The target is an FeS cluster biogenesis domain-containing protein from Bacillota.

Target sequence: MVVPQVDLQVNLSEQALEYIKEHGGILTLDEAPQTGCCTNIVFIGAHSGKPEEEGYFGVKEQDEILIYYDPYVIKKDKHYEVVLEGILKWQTLRVY

Starting nanobody, numbered sequentially along the chain: QVQLVESGGGLVQPGGSLRLSCAASGFTDEIIRMAWFRQAPGKEREGVSWLKTYSGRTTYVDSVKDRFTISRHNANNTVYLQMNMLKPEDTAIYYCAALVYTDDYDYGSEFDYWGQGTQVTVSS

Co-folded model of the target and the binder:
Amino acid sequence: MVVPQVDLQVNLSEQALEYIKEHGGILTLDEAPQTGCCTNIVFIGAHSGKPEEEGYFGVKEQDEILIYYDPYVIKKDKHYEVVLEGILKWQTLRVY
Amino acid sequence: QVQLVESGGGLVQPGGSLRLSCAASGFTDEIIRMAWFRQAPGKEREGVSWLKTYSGRTTYVDSVKDRFTISRHNANNTVYLQMNMLKPEDTAIYYCAALVYTDDYDYGSEFDYWGQGTQVTVSS
């Protein structure tokens, strides 16, 4: 299996970056959970911490954090933005 | 020519088990996801289980968690769905689907290859 070479292009909102630094300084970009409508479409998702299967992820250092990304999910020439949504203990990272 | 062929469907009583198989052939692009979907009479098709081929990670819709298991035979392009503790609500046509890799911005995010389906009927 040949791992694709993809140049990750991502911006982190200030709130997302602060959240990630407070939660270990690691961001993972992976497929989102397959639930609800549109289950035939693979969406990209974000969470703090390392992925469960590190061996297939690319790693990029940016903004003083480490970003793990699934190279099979990241698209060539697409710009991604990671934001923090929600309030208090119900905050979650989103990627667009 | 690219094909996904399901087999293993049938009639089973509630509480029973079935194992579905999906054989993939003719693919020249790398398959990065294999999945099972199902469509019950009068309902929209829904995802059941997904397999990330390059890592082996599996996911399931909540209604089948702990009852269904997706797996892959390492020596071939065959994916299985072991279905245990079957309920009448599991009655559906089950489809195998595949997603292949592309680095194109507008492609590779949707299951584009589908089998013809295999009927599973859970009835007393």

Nothing was measured in the laboratory: all structures were computed, and each effect was judged from the predicted interface.

## Step 1: Y54R

The CDR2 mutation Y54R caused a large predicted loss of binding. The binder's Y54 had rested against target M1, Y56, D70 and Y72, with a hydrogen bond to D70 and another from its backbone to Y56. With arginine, the model could not place the nanobody reliably. A positive charge near D70 was apparently no substitute for a ring among the target's tyrosines.

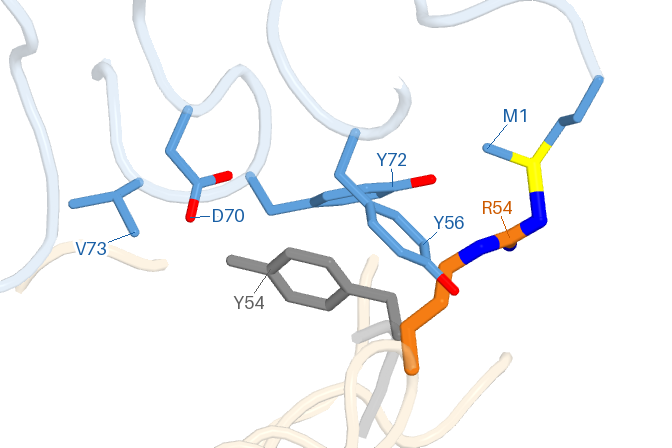
Y54R beside target M1, Y56, D70 and Y72, with the old side chain in gray, the new one in orange and target residues in blue. Each close-up shows one of several predicted models, with close polar atoms joined by dashes; the text counts only contacts that most of the models share.

## Step 2: Y54K

With Y54K at the same position, the design ranked far lower than the start. Lysine still reached target M1, Y56 and Y72, but lost D70 and the tyrosine's hydrogen bonds. The pose shifted, bringing the binder's W50 and T59 against target C38 and C37 while its F37 left T39 and N40. A flexible chain probably supported this site less well than a flat ring.

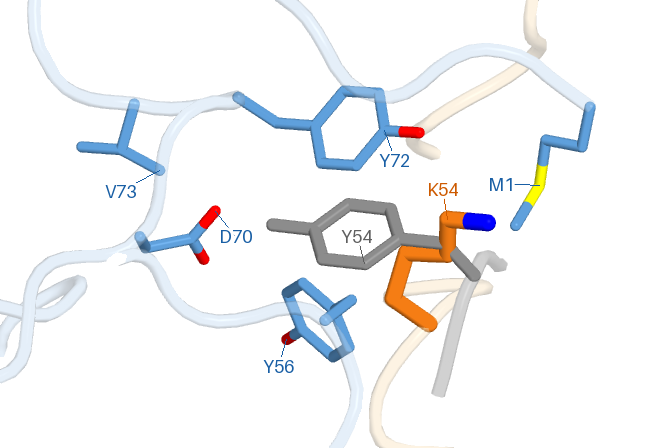
Y54K with target M1, Y56, D70, Y72 and V73.

## Step 3: E30P

E30P, in CDR1, was predicted to be severely damaging. The binder's E30 had touched target M1 and Y72 and was hydrogen-bonded to the latter. The variant had no dependable binding geometry. Proline cannot make that side-chain bond and also restricts the backbone, so either change could have been responsible.

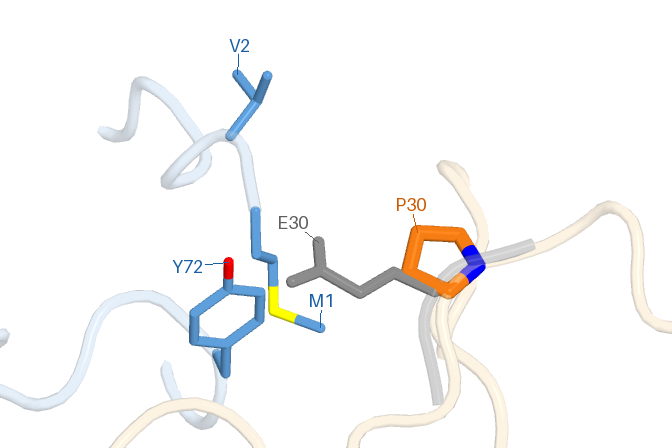
E30P with target M1, V2 and Y72.

## Step 4: R57L

Predicted binding was sharply reduced by R57L in CDR2. The binder's R57 had formed salt bridges with an acidic cluster on the target, D30, E31 and E53. With leucine, the model settled on no convincing complex, plausibly because a hydrophobic side chain suits such charged surroundings poorly.

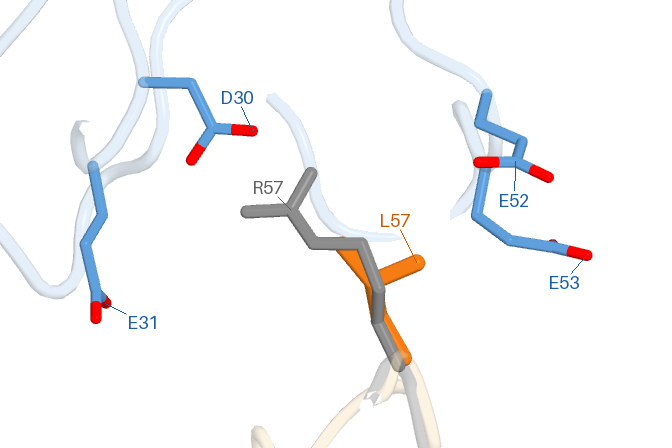
R57L with target D30, E31, E52 and E53.

## Step 5: W50L

W50L, also in CDR2, gave a predicted gain and became the best design so far. The tryptophan had lain against target Q34 and T39, whereas leucine met C38 in a shifted pose. The binder's framework residue F37 moved from target T39 and N40 to C38, and its R33 gained hydrogen bonds to N40 and the backbone of T39. Its K52 gave up a salt bridge with target D30. The smaller side chain may have let the target's cysteine-bearing loop settle against the nanobody more favorably.

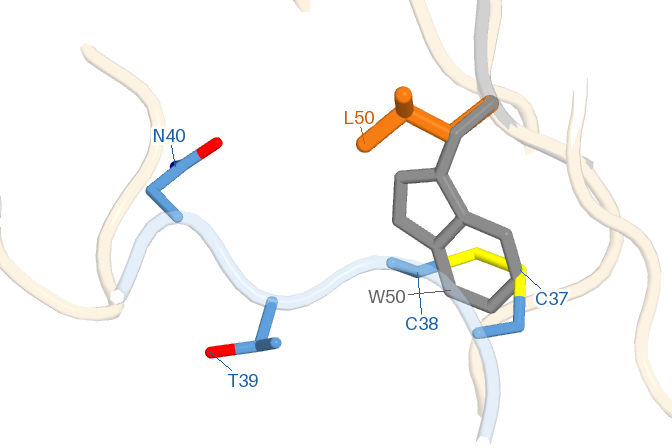
W50L with target C37, C38, T39 and N40, the old binder laid onto the new pose.

## Step 6: S109D

On the W50L background, S109D in CDR3 left predicted binding essentially unchanged and was not kept. Serine had only grazed target N40. Aspartate touched T39 and I41 and made hydrogen bonds to T39 and the backbone of N40. Elsewhere, the binder's Y105 met target K75, but its D106 lost a salt bridge to that lysine. These changes may have offset one another.

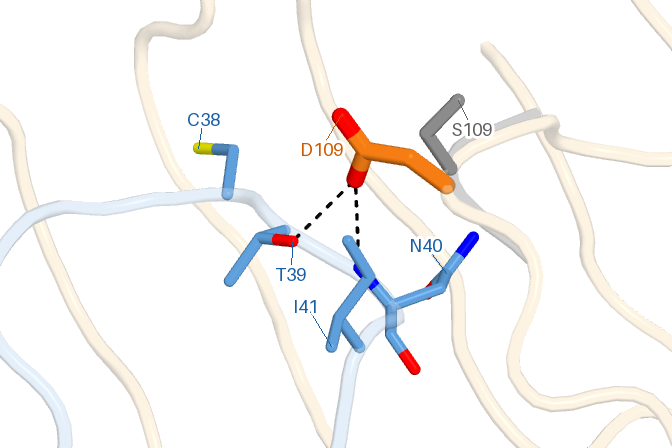
S109D with target C38, T39, N40 and I41.

## Step 7: R57K

The CDR2 mutation R57K was predicted to be tolerated, and was not carried forward. In the shifted pose, the binder's R57 had a salt bridge only with target D30, and lysine made no lasting contact. That bridge therefore seemed dispensable. A positive charge near the acidic cluster may have been enough, although leucine had been tested in a different background.

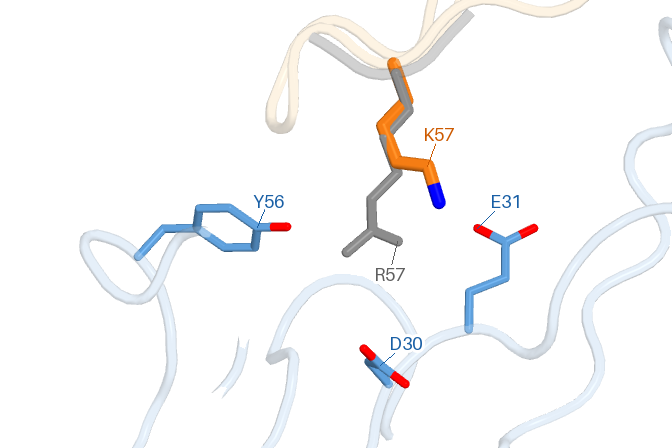
R57K with target D30, E31 and Y56.

## Step 8: Y107F

With Y107F in CDR3, the design ranked about level with W50L, which stayed the best design so far. The tyrosine had contacted target V42, Y72 and V73, with a hydrogen bond to the backbone of Y72. Phenylalanine kept both valines and touched K75. Target K75 also traded its salt bridge with the binder's D106 for a hydrogen bond to the backbone of Y105. The hydroxyl at position 107 thus appeared optional.

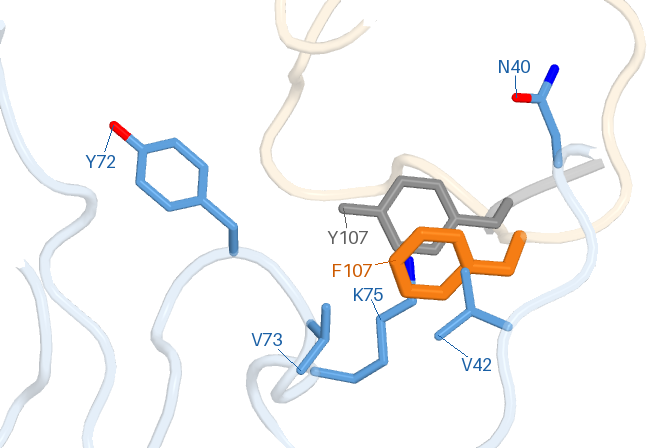
Y107F with target V42, Y72, V73 and K75.

## Step 9: F111I

F111I, late in CDR3, made the nanobody much less likely to bind, by the model. The binder's F111 had rested against target N40, and the variant could not be placed with confidence. Isoleucine is hydrophobic too, so the shape of the ring probably mattered.

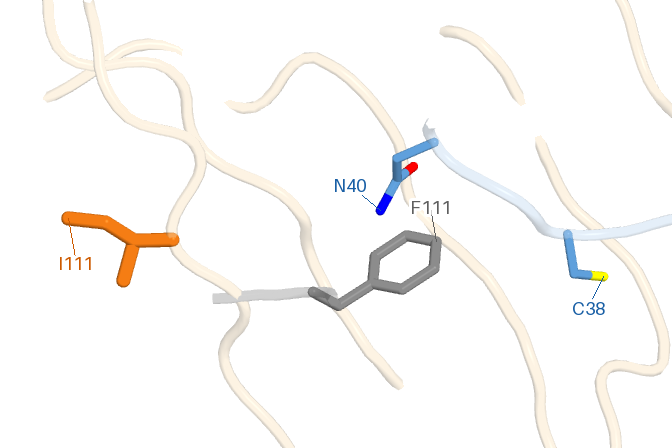
F111I with target C38 and N40, the variant laid onto the earlier design's pose.

## Step 10: F111Q

F111Q was likewise a large predicted loss. Glutamine could in principle hydrogen-bond to target N40, yet no reliable complex emerged. The two substitutions suggested a need for the phenyl ring, either as a surface for N40 or as support for the fold of CDR3.

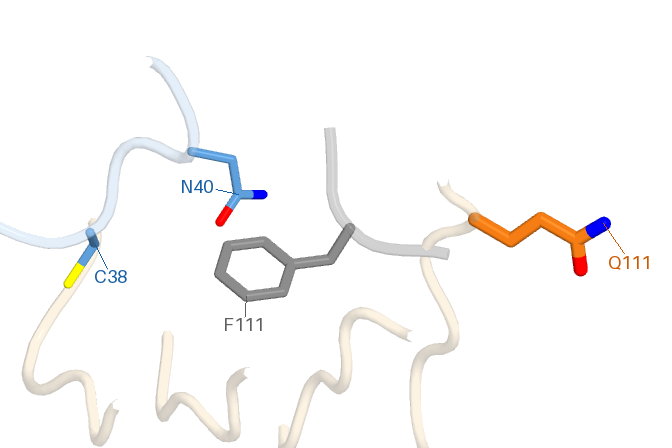
F111Q with target C38 and N40, the variant laid onto the earlier design's pose.

## Step 11: K52Q

Predicted binding improved with K52Q in CDR2, making W50L/K52Q the best design so far. The lysine had formed a salt bridge with target E31, which glutamine only brushed. However, the binder's nearby Y54 regained its contact and hydrogen bond with target D70. The benefit may have been indirect, with a shorter, neutral residue letting Y54 sit better.

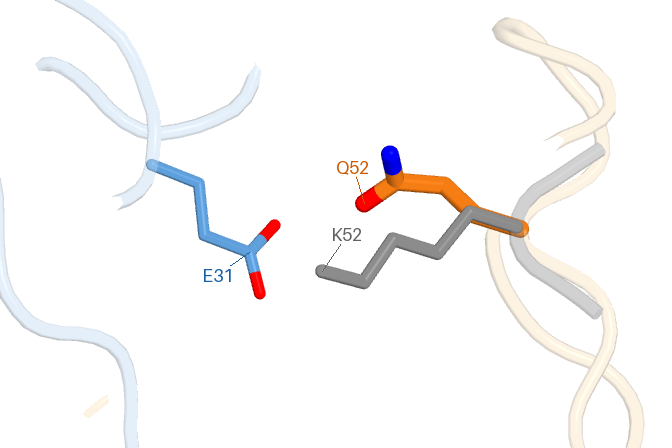
K52Q with target E31.

## Step 12: Y101F

Added to W50L/K52Q, the CDR3 mutation Y101F was predicted to be neutral and was set aside. Both rings lay against target P4 and Y72. This contact seemed to rely on the aromatic surface, with little contribution from the hydroxyl.

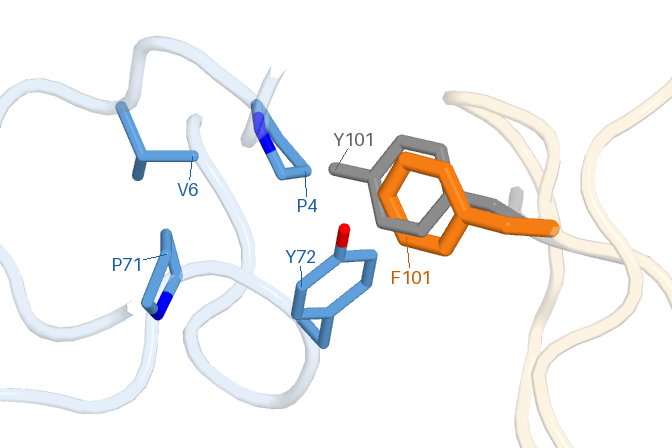
Y101F with target P4, V6, P71 and Y72.

## Step 13: S109A

S109A in CDR3 made no clear difference to predicted binding and was not retained. Serine had been at the fringe of target N40, and alanine made similarly faint contact with T39 and N40. Together with the aspartate result, this suggested a permissive position.

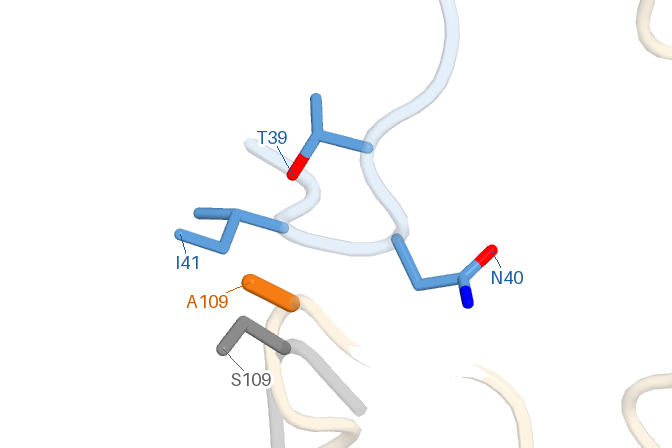
S109A with target T39, N40 and I41.

## Step 14: S55I

With S55I in CDR2, the design ranked lower than W50L/K52Q. Serine had sat against target Y56, whereas the larger isoleucine only skimmed Y56 and E53. The binder's Y54 also lost its contact with Y56, although its E30 gained one with target M1. A branched side chain may have crowded the loop and displaced the neighboring ring.

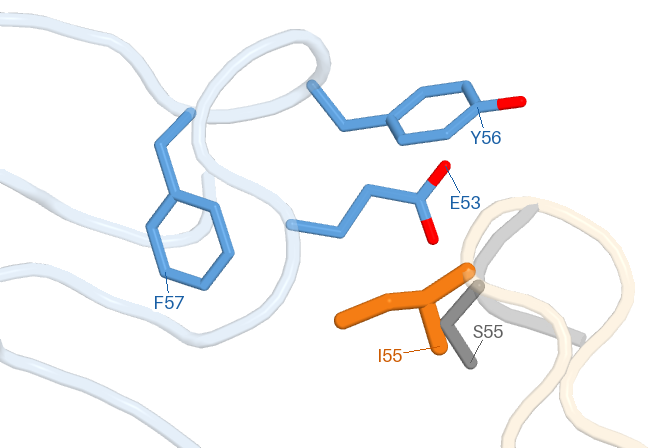
S55I with target E53, Y56 and F57.

## Step 15: Y105S

The CDR3 mutation Y105S was predicted to be highly damaging. The binder's Y105 had made only glancing contact with target Y72 and V73, yet with serine the model found no trustworthy arrangement. Such light contacts did not explain so large an effect.

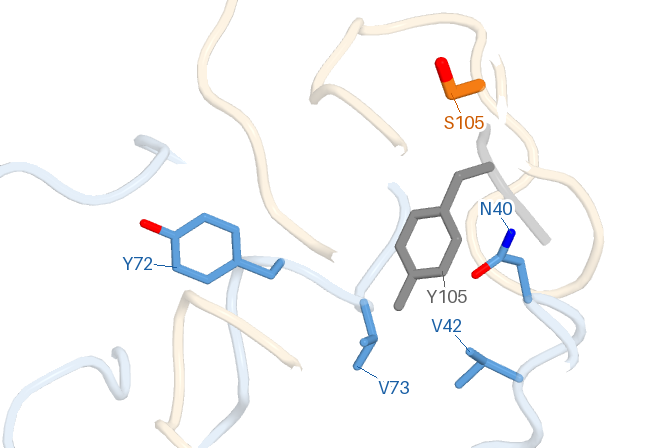
Y105S with target V42, Y72 and V73, the variant laid onto the earlier design's pose.

## Step 16: Y105R

Y105R at the same position was predicted to be advantageous, and W50L/K52Q/Y105R became the best design so far. Where tyrosine had hardly engaged the target, arginine lay along V6, Y72, V73 and I74 and hydrogen-bonded to the backbone of I74. The binder's D104 gained a backbone-to-backbone hydrogen bond with target K76, while its D103 lost a salt bridge to that residue. Reach probably mattered: arginine can run along a nonpolar surface and bond at its tip, which serine is too short to do.

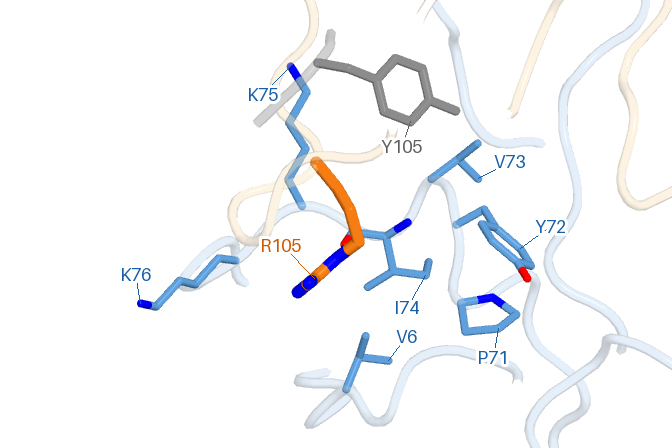
Y105R with target V6, Y72, V73, I74 and K76, the old binder laid onto the new pose.

## Step 17: Y54R

In the triple mutant, Y54R in CDR2 again greatly reduced predicted binding. Arginine stayed against target Y56 and Y72 and hydrogen-bonded to Y72, but lost D70 despite their opposite charges. The disturbance spread, as the binder's R57 lost its hydrogen bond to target Y56, D104 its backbone bond to K76, and R105 its contact with V6. The ring at position 54 seemed to help seat the wider interface.

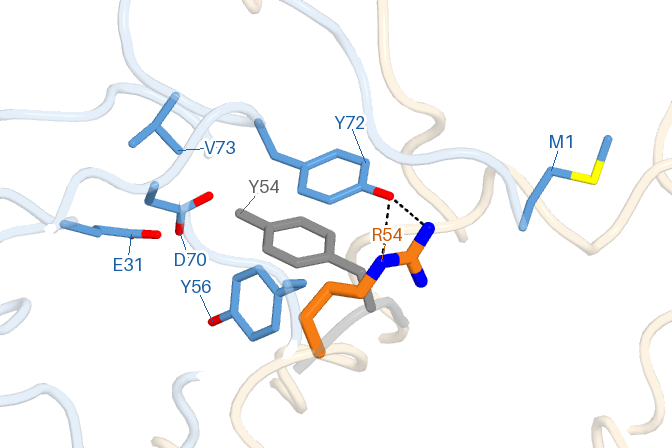
Y54R with target M1, Y56, D70, Y72 and V73.

## Step 18: Y54W

With Y54W, the design ranked about the same as the triple mutant, and the mutation was not adopted. Tryptophan preserved the tyrosine's contacts with target Y56, D70 and Y72, including a hydrogen bond to D70, and added M1 and V73. The backbone of the binder's E110 gained a bond to target N40, but R105 lost target V6 and V73, and Y107 lost its bond to the backbone of Y72. An aromatic hydrogen-bond donor appeared to suit the site, with no net benefit from extra size.

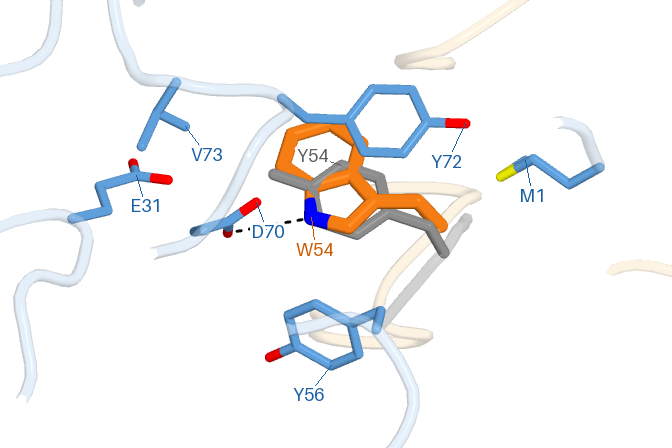
Y54W with target M1, Y56, D70, Y72 and V73.

## The final design

The best design overall was W50L/K52Q/Y105R, which ranked far higher than the start and had a confidently predicted interface.

Final sequence: QVQLVESGGGLVQPGGSLRLSCAASGFTDEIIRMAWFRQAPGKEREGVSLLQTYSGRTTYVDSVKDRFTISRHNANNTVYLQMNMLKPEDTAIYYCAALVYTDDRDYGSEFDYWGQGTQVTVSS

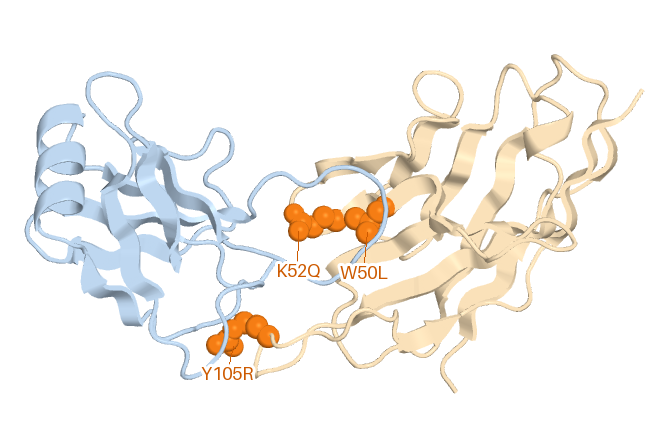
The whole final complex, with the target in pale blue, the binder in pale orange and the side chains that differ from the start as orange spheres.

## What the predictions favored

Around target Y56, D70 and Y72, the predictions favored an aromatic residue at binder position 54 that could hydrogen-bond to D70, either tyrosine or tryptophan, with a small neighbor at 55. Target Y72 was also met by the binder's E30, I32 and Y101, and either tyrosine or phenylalanine served at 101 and 107. Along target Y72 to I74, the long arginine at 105 did best.

At the target's C37 to N40 loop, the model preferred leucine to tryptophan at binder position 50 and phenylalanine at 111, while 109 accepted serine, alanine or aspartate. Near the acidic D30 and E31, it accepted arginine or lysine at 57 but preferred neutral glutamine at 52, which hydrogen-bonded to E31 in the final complex.

The predictions argued against proline at binder position 30, arginine or lysine at 54, isoleucine at 55, leucine at 57, serine at 105, and isoleucine or glutamine at 111.